# Editing a minibinder against PTS sugar transporter subunit IIA

Target, PTS sugar transporter subunit IIA from Bacillaceae: MMTALILAGHDQFPEGLKHTGEFISGSEAGVEICPLHSEESTDTYKEKLLSTINQMDEDAPVIVLCDLIGGTPFKAALEIARSTKKQVRIIAGINLPGLLTGIMLKDSLSVDELVKEIIKETQDSVKAF

Starting binder, 63 residues: QPESIKEAIELFRIEFRKALRKIKAIVRRSGGKELSSEDKEKVLKLASEVRKFLHFFIEKLLQ

Co-folded model of the target and the binder:
């Protein structure tokens, strides 16, 4: 069972989070990025995200990890998930601990189990001092 | 035990990579099939221990 992870977000967020995730994990994490640049139209971005999803293994479920709920990357992912036969799940508000959990467990769990673990760690990692 | 946050982060990276290698070995042993309940529990425990590792050392340093 192998789940694909795509970071979809604004500007430098996907590259920055991927880079730090790889710094920690030291592995070929298999995390793809699909950044929205300020000059891109919604339609151009949606086609870019669809292309990225279609480059994944045909039978692999996909989790799209978004920065902001309601943002263009999030909305594009929702539209694609509704129109594709591929299993696509969307998480908005991802952080570095959530990404690291995804990297660690993406080949061990079903896509729905993995979504639950990523959400749990994303939420549990936020602490005030 | 680490004496600074920098040392704690470096130790976390080492432990993360060790856990990841163990998890990948378990997954490869399954031959692409769904993990048994026992192996799934082992994977989840490895992941949980690594996450708690950093928290424990940072809390100690902040006291």
């Amino acid at each position: 069972m192998m789940t694909a992870l795509i970071l979809a977000g604004h500007d430098q967020f996907p590259e920055g989070l991927k880079h730090t995730g790889e710094f920690i994990s030291g592995s070929e994490a298999g995390v793809e990025i699909c950044p929205l640049h300020s000059e891109e139209s919604t339609d151009t971005y949606k086609e870019k995200l669809l292309s990225t999803i279609n480059q994944m293994d045909e039978d692999a479920p996909v989790i799209v990890l978004c920065d902001l709920i309601g943002g263009t990357p999030f909305k594009a992912a929702l539209e694609i998930a509704r129109s594709t036969k591929k299993q696509v799940r969307i998480i908005a508000g991802i952080n570095l601990p959530g990404l690291l959990t995804g990297i660690m467990l993406k080949d061990s769990l079903s896509v729905d189990e993995l979504v639950k673990e990523i959400i749990k760690e994303t939420q549990d990692s936020v602490k005030a001092f | 035990q680490p004496e600074s946050i920098k040392e704690a982060i470096e130790l976390f990276r080492i432990e993360f990579r060790k856990a990841l290698r163990k998890i990948k070995a378990i997954v490869r042993r399954s031959g692409g099939k769904e993990l048994s309940s026992e192996d799934k529990e082992k994977v989840l425990k490895l992941a949980s221990e690594v996450r708690k590792f950093l928290h424990f050392f940072i809390e100690k340093l902040l006291q």

The site was mostly helical, with a hydrophobic patch at target I24, L100, M104 and L105 and an acidic stretch at target E113, E117 and E121. The binder's first helix lay across target F23 to G26 and M104, while its second faced target L105, L109 and the glutamates. All structures and binding effects here are model predictions, not experimental findings.

Below, target residues are labelled as such, and all others belong to the binder.

## Design 1: F16->V

F16, in the first helix, rested against target I24, S25, L100 and M104. The predicted consequence of F16->V for complex formation was little or no difference.

Valine reached only target I24 and S25, suggesting that the aromatic ring was dispensable. The starting design was retained.

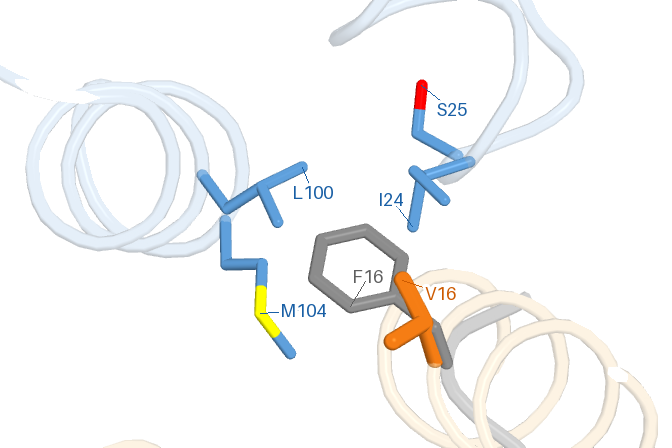
F16->V beside target I24, S25, L100 and M104, with the old side chain gray, the new one orange and target residues blue. Throughout, dashed lines are the polar contacts of just the one model drawn; the discussion ignores those that don't recur across predictions.

## Design 2: F16->L

Leucine replaced the same ring, which spanned target I24, S25, L100 and M104. With F16->L in place, the binder was predicted to underperform the starting design.

Leucine kept all but target L100, while F12 lost target I24 and L100, and R13 lost target I24. Since the smaller valine was tolerated, leucine's shape may have unsettled its neighbours. The edit was dropped.

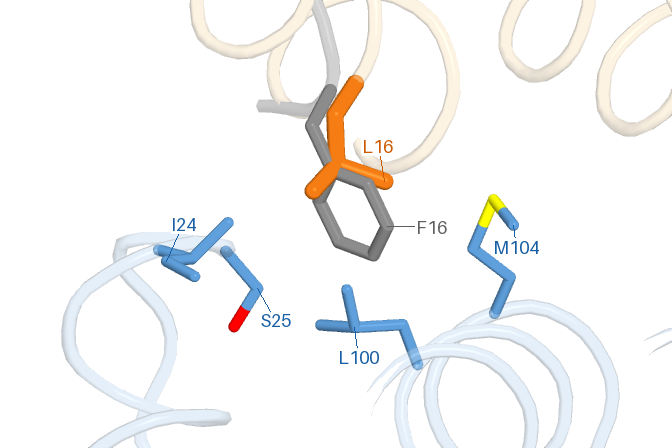
F16->L with target I24, S25, L100 and M104.

## Design 3: R13->M/L20->I/V27->P

Along the first helix, R13 hydrogen-bonded to the backbone of target F23, L20 touched target M104, and V27 met target D107 and S108. Following these edits, the modelled complex showed impaired binding.

M13 stayed against target F23 and I24 without the hydrogen bond, I20 traded target M104 for S25, and P27, a likely helix breaker, had no steady contact. Any of these could have contributed, and none was kept.

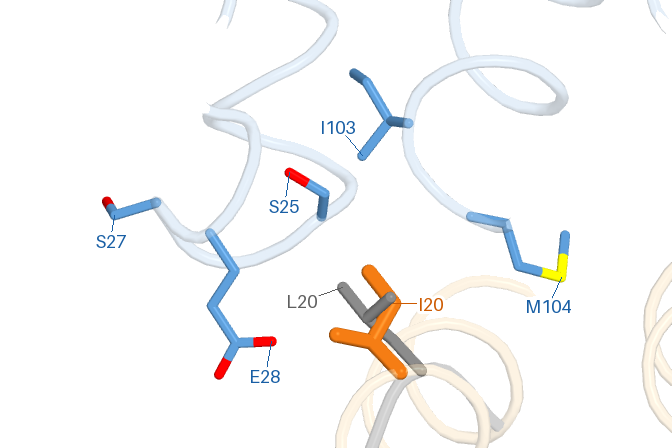
L20->I with target S25, S27, E28, I103 and M104.

## Design 4: F12->W/R17->G/E34->L

F12 covered target I24 and L100, R17 hydrogen-bonded to the backbone of target F23 and I24, and E34, in the loop, touched target M1. The prediction flagged a possible affinity loss.

W12 preserved the old contacts, but G17 and L34 made no steady ones. Glycine removed the arginine's hydrogen bonds and tends to weaken helices, a plausible but unisolated cause. The set was discarded.

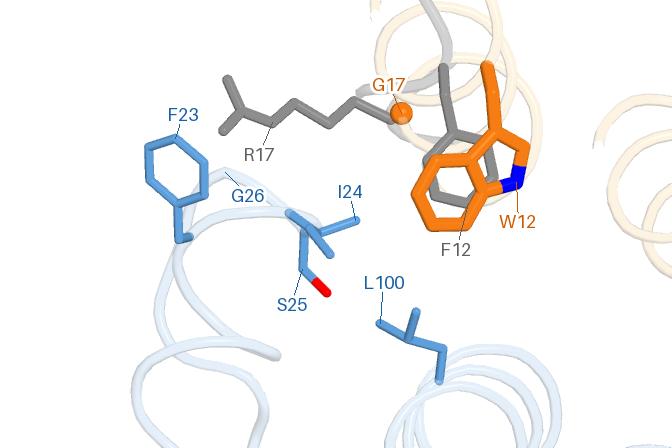
R17->G and F12->W with target F23, I24, S25, G26 and L100.

## Design 5: L20->E

L20 leaned on target M104. For complex formation, the computed result of L20->E was a loss.

Glutamate only grazed target S27 and I103, and R17 exchanged its backbone hydrogen bonds with target F23 and I24 for one with target G26. A charged group was probably a poor partner for the nonpolar methionine. Leucine stayed.

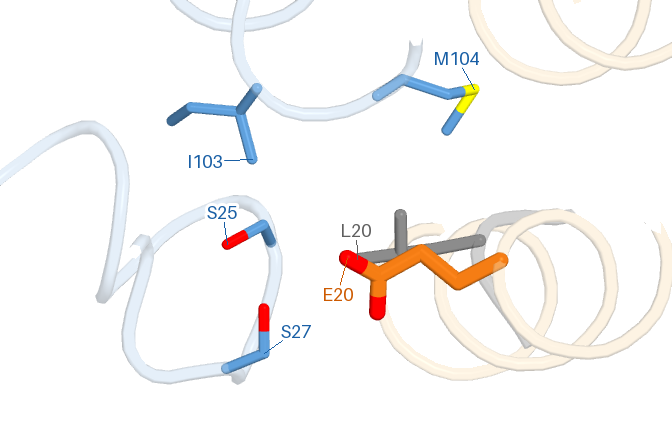
L20->E with target S25, S27, I103 and M104.

## Design 6: K24->E/E34->R/L44->F

K24 had no steady contact, E34 touched target M1, and L44, in the second helix, lay against target L109 and E117. With these edits in place, the binder was predicted to fall far short of the starting design.

The complex could not be modelled reliably. Two charge reversals and a bulkier interface residue came together, so the cause remained open and all were dropped.

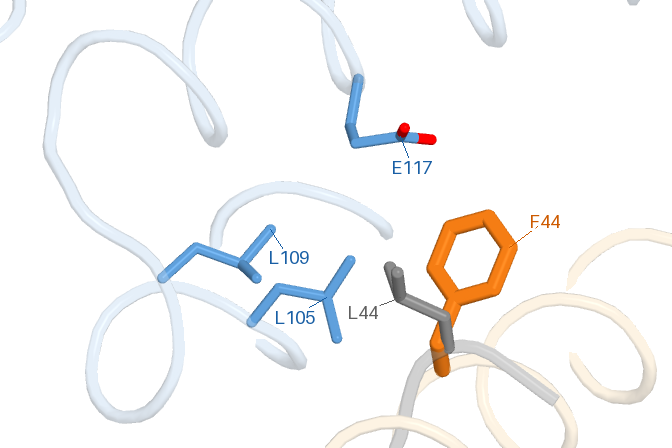
L44->F with target L105, L109 and E117.

## Design 7: K24->N

K24, in the first helix, had no lasting partner on the target. Following K24->N, the complex showed essentially unchanged predicted binding.

Asparagine found no partner either, so a positive charge seemed unnecessary here. The starting design remained the reference.

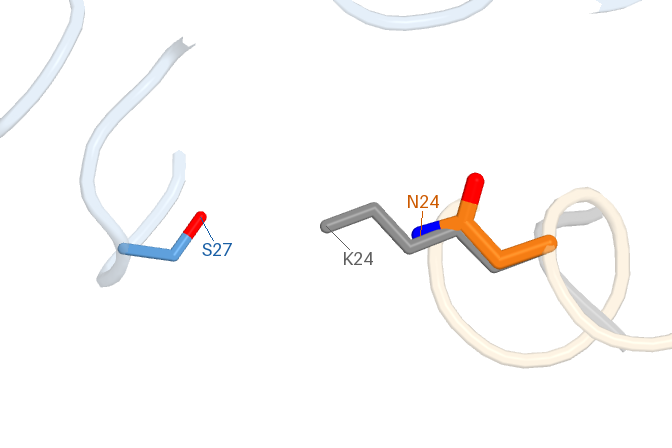
K24->N near target S27.

## Design 8: F16->V/L44->K/V50->A

F16 sat on the hydrophobic patch, L44 touched target L109 and E117, and V50, in the second helix, had no steady contact. The model flagged a possible affinity gain, and this became the best design so far.

K44 kept leucine's contacts and added a salt bridge to target E117, its hydrocarbon stem and charged tip suiting this mixed surface. V16 touched target I24, S25 and M104, and A50 brushed target M104. V43 also gained target L105, and A47 target M104. F16->V alone had been neutral, which pointed toward the other edits or the combination. All three were carried forward.

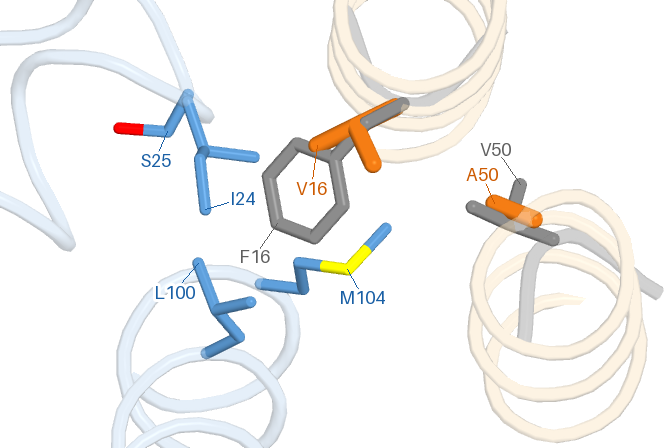
F16->V and V50->A with target I24, S25, L100 and M104.

## Design 9: L20->M

L20 still contacted target M104. In the model, L20->M made no real difference to complex formation.

Methionine held target M104 and added target S25. Beside the glutamate result, this suggested a need for a nonpolar side chain that reaches target M104. The edit was not adopted.

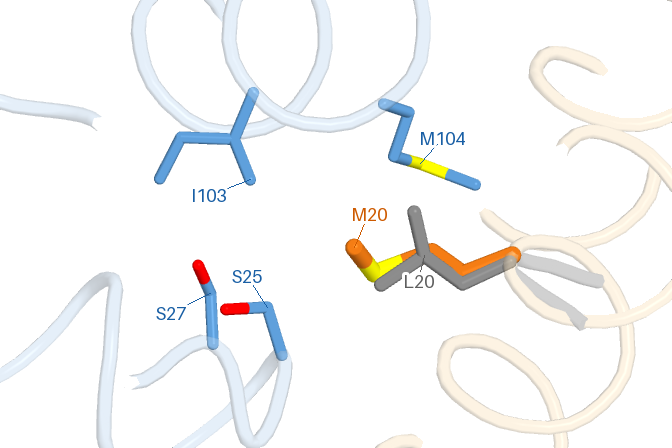
L20->M with target S25, S27, I103 and M104.

## Design 10: F12->V/L35->Y/K44->V

F12 covered target I24 and L100, L35 in the loop touched target S108, and K44 paired with target E117. With these edits in place, the binder was expected to perform far below the best design so far.

No dependable binding arrangement emerged. Less hydrophobic bulk at 12, more bulk at 35 and the missing charge at 44 were all possible causes. Design 8 stood.

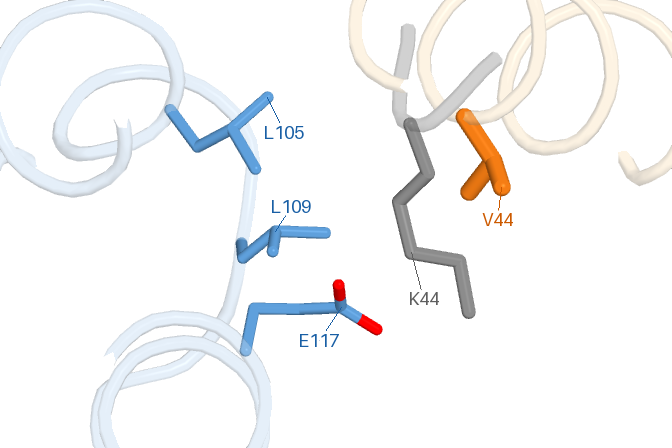
K44->V with target L105, L109 and E117.

## Design 11: I9->M/R13->H/K44->H

I9, in the first helix, had no steady contact, R13 bonded to the backbone of target F23, and K44 formed its salt bridge with target E117. Following these edits, predicted binding was greatly impaired.

M9 remained unengaged, H13 lost the backbone bond, and H44 offered target E117 a hydrogen bond instead of a salt bridge. New links from R51 to target E117 and H55 to target E121 evidently did not compensate. Histidine, shorter and mostly neutral, may have been a poor substitute at either position. The set was dropped.

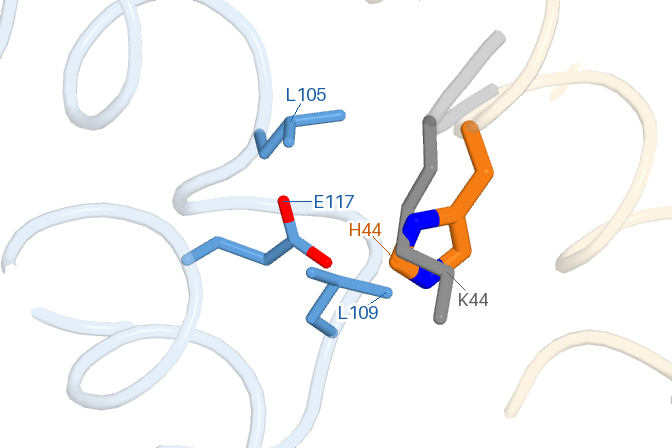
K44->H with target L105, L109 and E117.

## Design 12: R51->Q

R51, in the second helix, formed a salt bridge with target E121. The prediction flagged a possible affinity gain for R51->Q, making this the best design so far.

Glutamine hydrogen-bonded to target T101 and the backbone of target P97, and nestled against target P97, M104 and E121. The shorter, neutral amide probably fitted this recess well enough to outweigh an exposed salt bridge. The edit was carried forward.

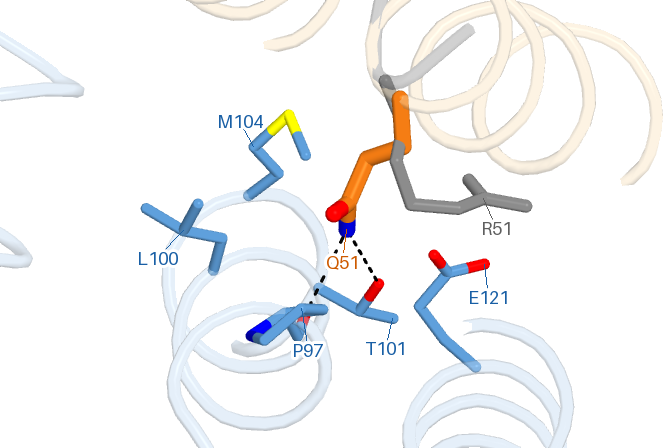
R51->Q with target P97, L100, T101, M104 and E121.

## Design 13: L11->A

L11 lay in the first helix, away from the target. The computed effect of L11->A on complex formation was negligible.

Alanine likewise made no steady contact, consistent with a position outside the interface. Design 12 was retained.

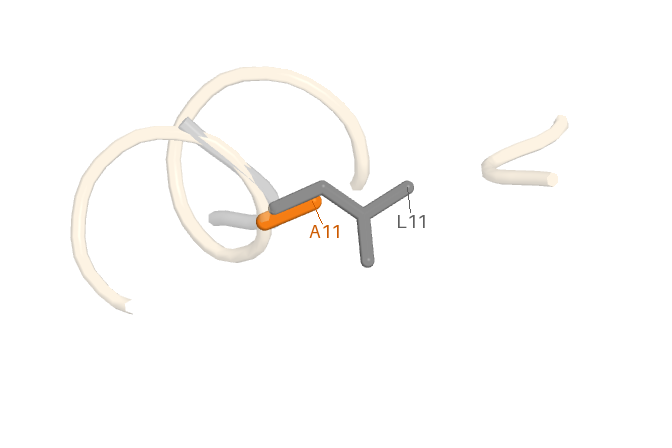
L11->A, with no target residue near enough to draw.

## Design 14: R13->M/I23->V/K24->G

R13 bonded to the backbone of target F23, I23 skimmed target M104, L105 and S108, and K24 grazed target S27. With these edits in place, the binder was predicted to trail the best design so far by a wide margin.

Its placement on the target was uncertain. Methionine cannot supply arginine's hydrogen bond, and glycine may have loosened the helix, but the effects were inseparable. None was kept.

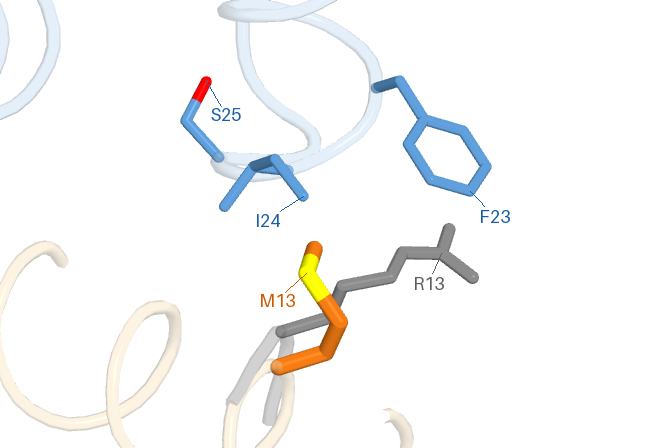
R13->M with target F23, I24 and S25, the variant overlaid on the earlier design's pose.

## Design 15: I5->A/A8->L/E15->K

I5, A8 and E15, all in the first helix, had no steady target contacts. Following these edits, the modelled complex showed improved binding, and this became the best design so far.

The new residues made no steady contacts either, so the interface did not explain the gain. A change in the binder's own packing or charge was conceivable. All three were carried forward.

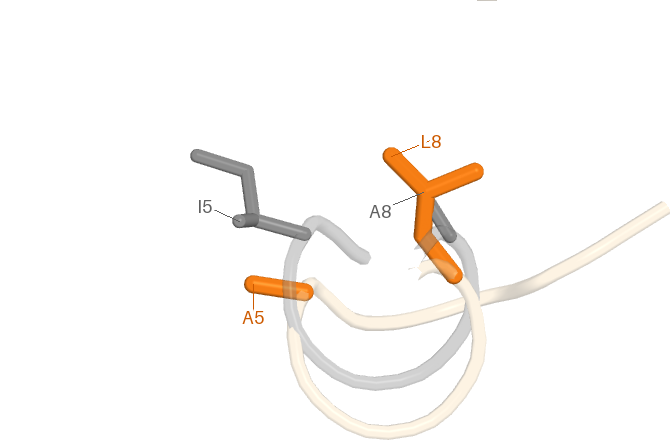
I5->A and A8->L, with no target residue near enough to draw.

## Design 16: V27->I/K44->Q/E59->I

V27 touched target S108, K44 lay against target L109 and E117 (by now without its salt bridge), and E59, in the second helix, had no steady contact. The model flagged a possible large affinity loss.

None of the new residues engaged the target steadily, and H55 lost target S125 and K127. The second helix may have shifted away, though no single edit could be blamed. Design 15 stood.

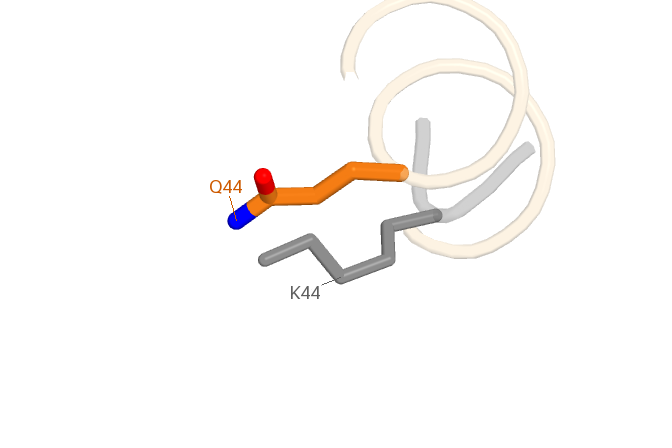
K44->Q, with the old binder overlaid on the new pose and no target residue near enough to draw.

## Design 17: R13->K/L20->E/I23->P

R13 bonded to the backbone of target F23, L20 met target M104, and I23 lightly touched target M104, L105 and S108. The predicted consequence for complex formation was a large loss.

The model found no trustworthy arrangement. L20->E had already been unfavorable alone, and a proline within the helix may have added to the damage. The set was discarded.

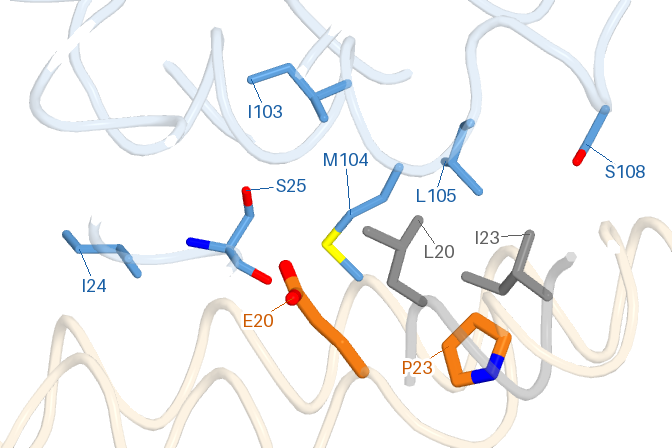
L20->E and I23->P with target I24, S25, I103, M104, L105 and S108.

## Design 18: A47->I

A47, in the second helix, sat against target M104 and L105. With A47->I in place, the binder was predicted to do far worse than the best design so far.

The complex could no longer be modelled with confidence. The helix probably approached the target too closely here to admit a larger, branched side chain. Alanine stayed.

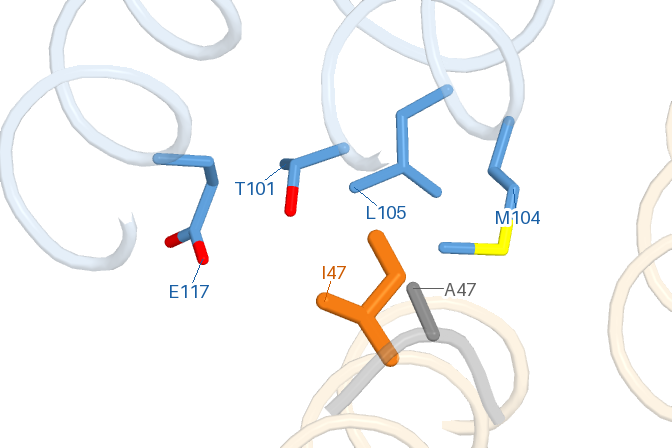
A47->I with target T101, M104, L105 and E117, the variant overlaid on the earlier design's pose.

## The final design and what the target wants

Design 15 was the overall best, with a confidently modelled interface and far better predicted binding than the start. It carried I5->A/A8->L/E15->K/F16->V/L44->K/V50->A/R51->Q.

Final binder: QPESAKELIELFRIKVRKALRKIKAIVRRSGGKELSSEDKEKVKKLASEAQKFLHFFIEKLLQ

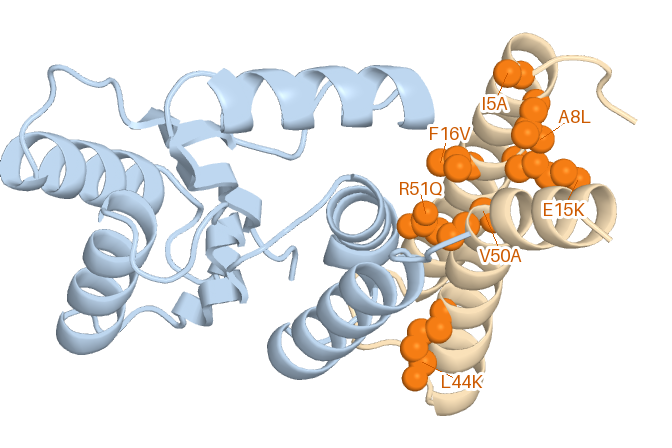
The whole final complex, target pale blue and binder pale orange, with side chains changed from the start as orange spheres.

The predictions favored nonpolar cover for the hydrophobic patch: F12 over target I24 and L100, valine or phenylalanine at 16, leucine or methionine at 20 against target M104, and a small alanine at 47 against target M104 and L105. In the final model, V43 also met target L105, and I58 and L62 met target F129, though these positions were never varied.

Around that patch, they favored long polar side chains. R13 and R17 bonded to the target backbone at F23 and I24, K40 paired with target E113, and K44 lay along target L109 and E117. Support for R13, R17 and K44 came only from combined edits, and K40 was untested. The clearest single gain was a neutral glutamine at 51, bonding to target P97 and T101.

The predictions argued against leucine at 16, glutamate at 20 and added bulk at 47, and less directly against glycine or proline in the first helix.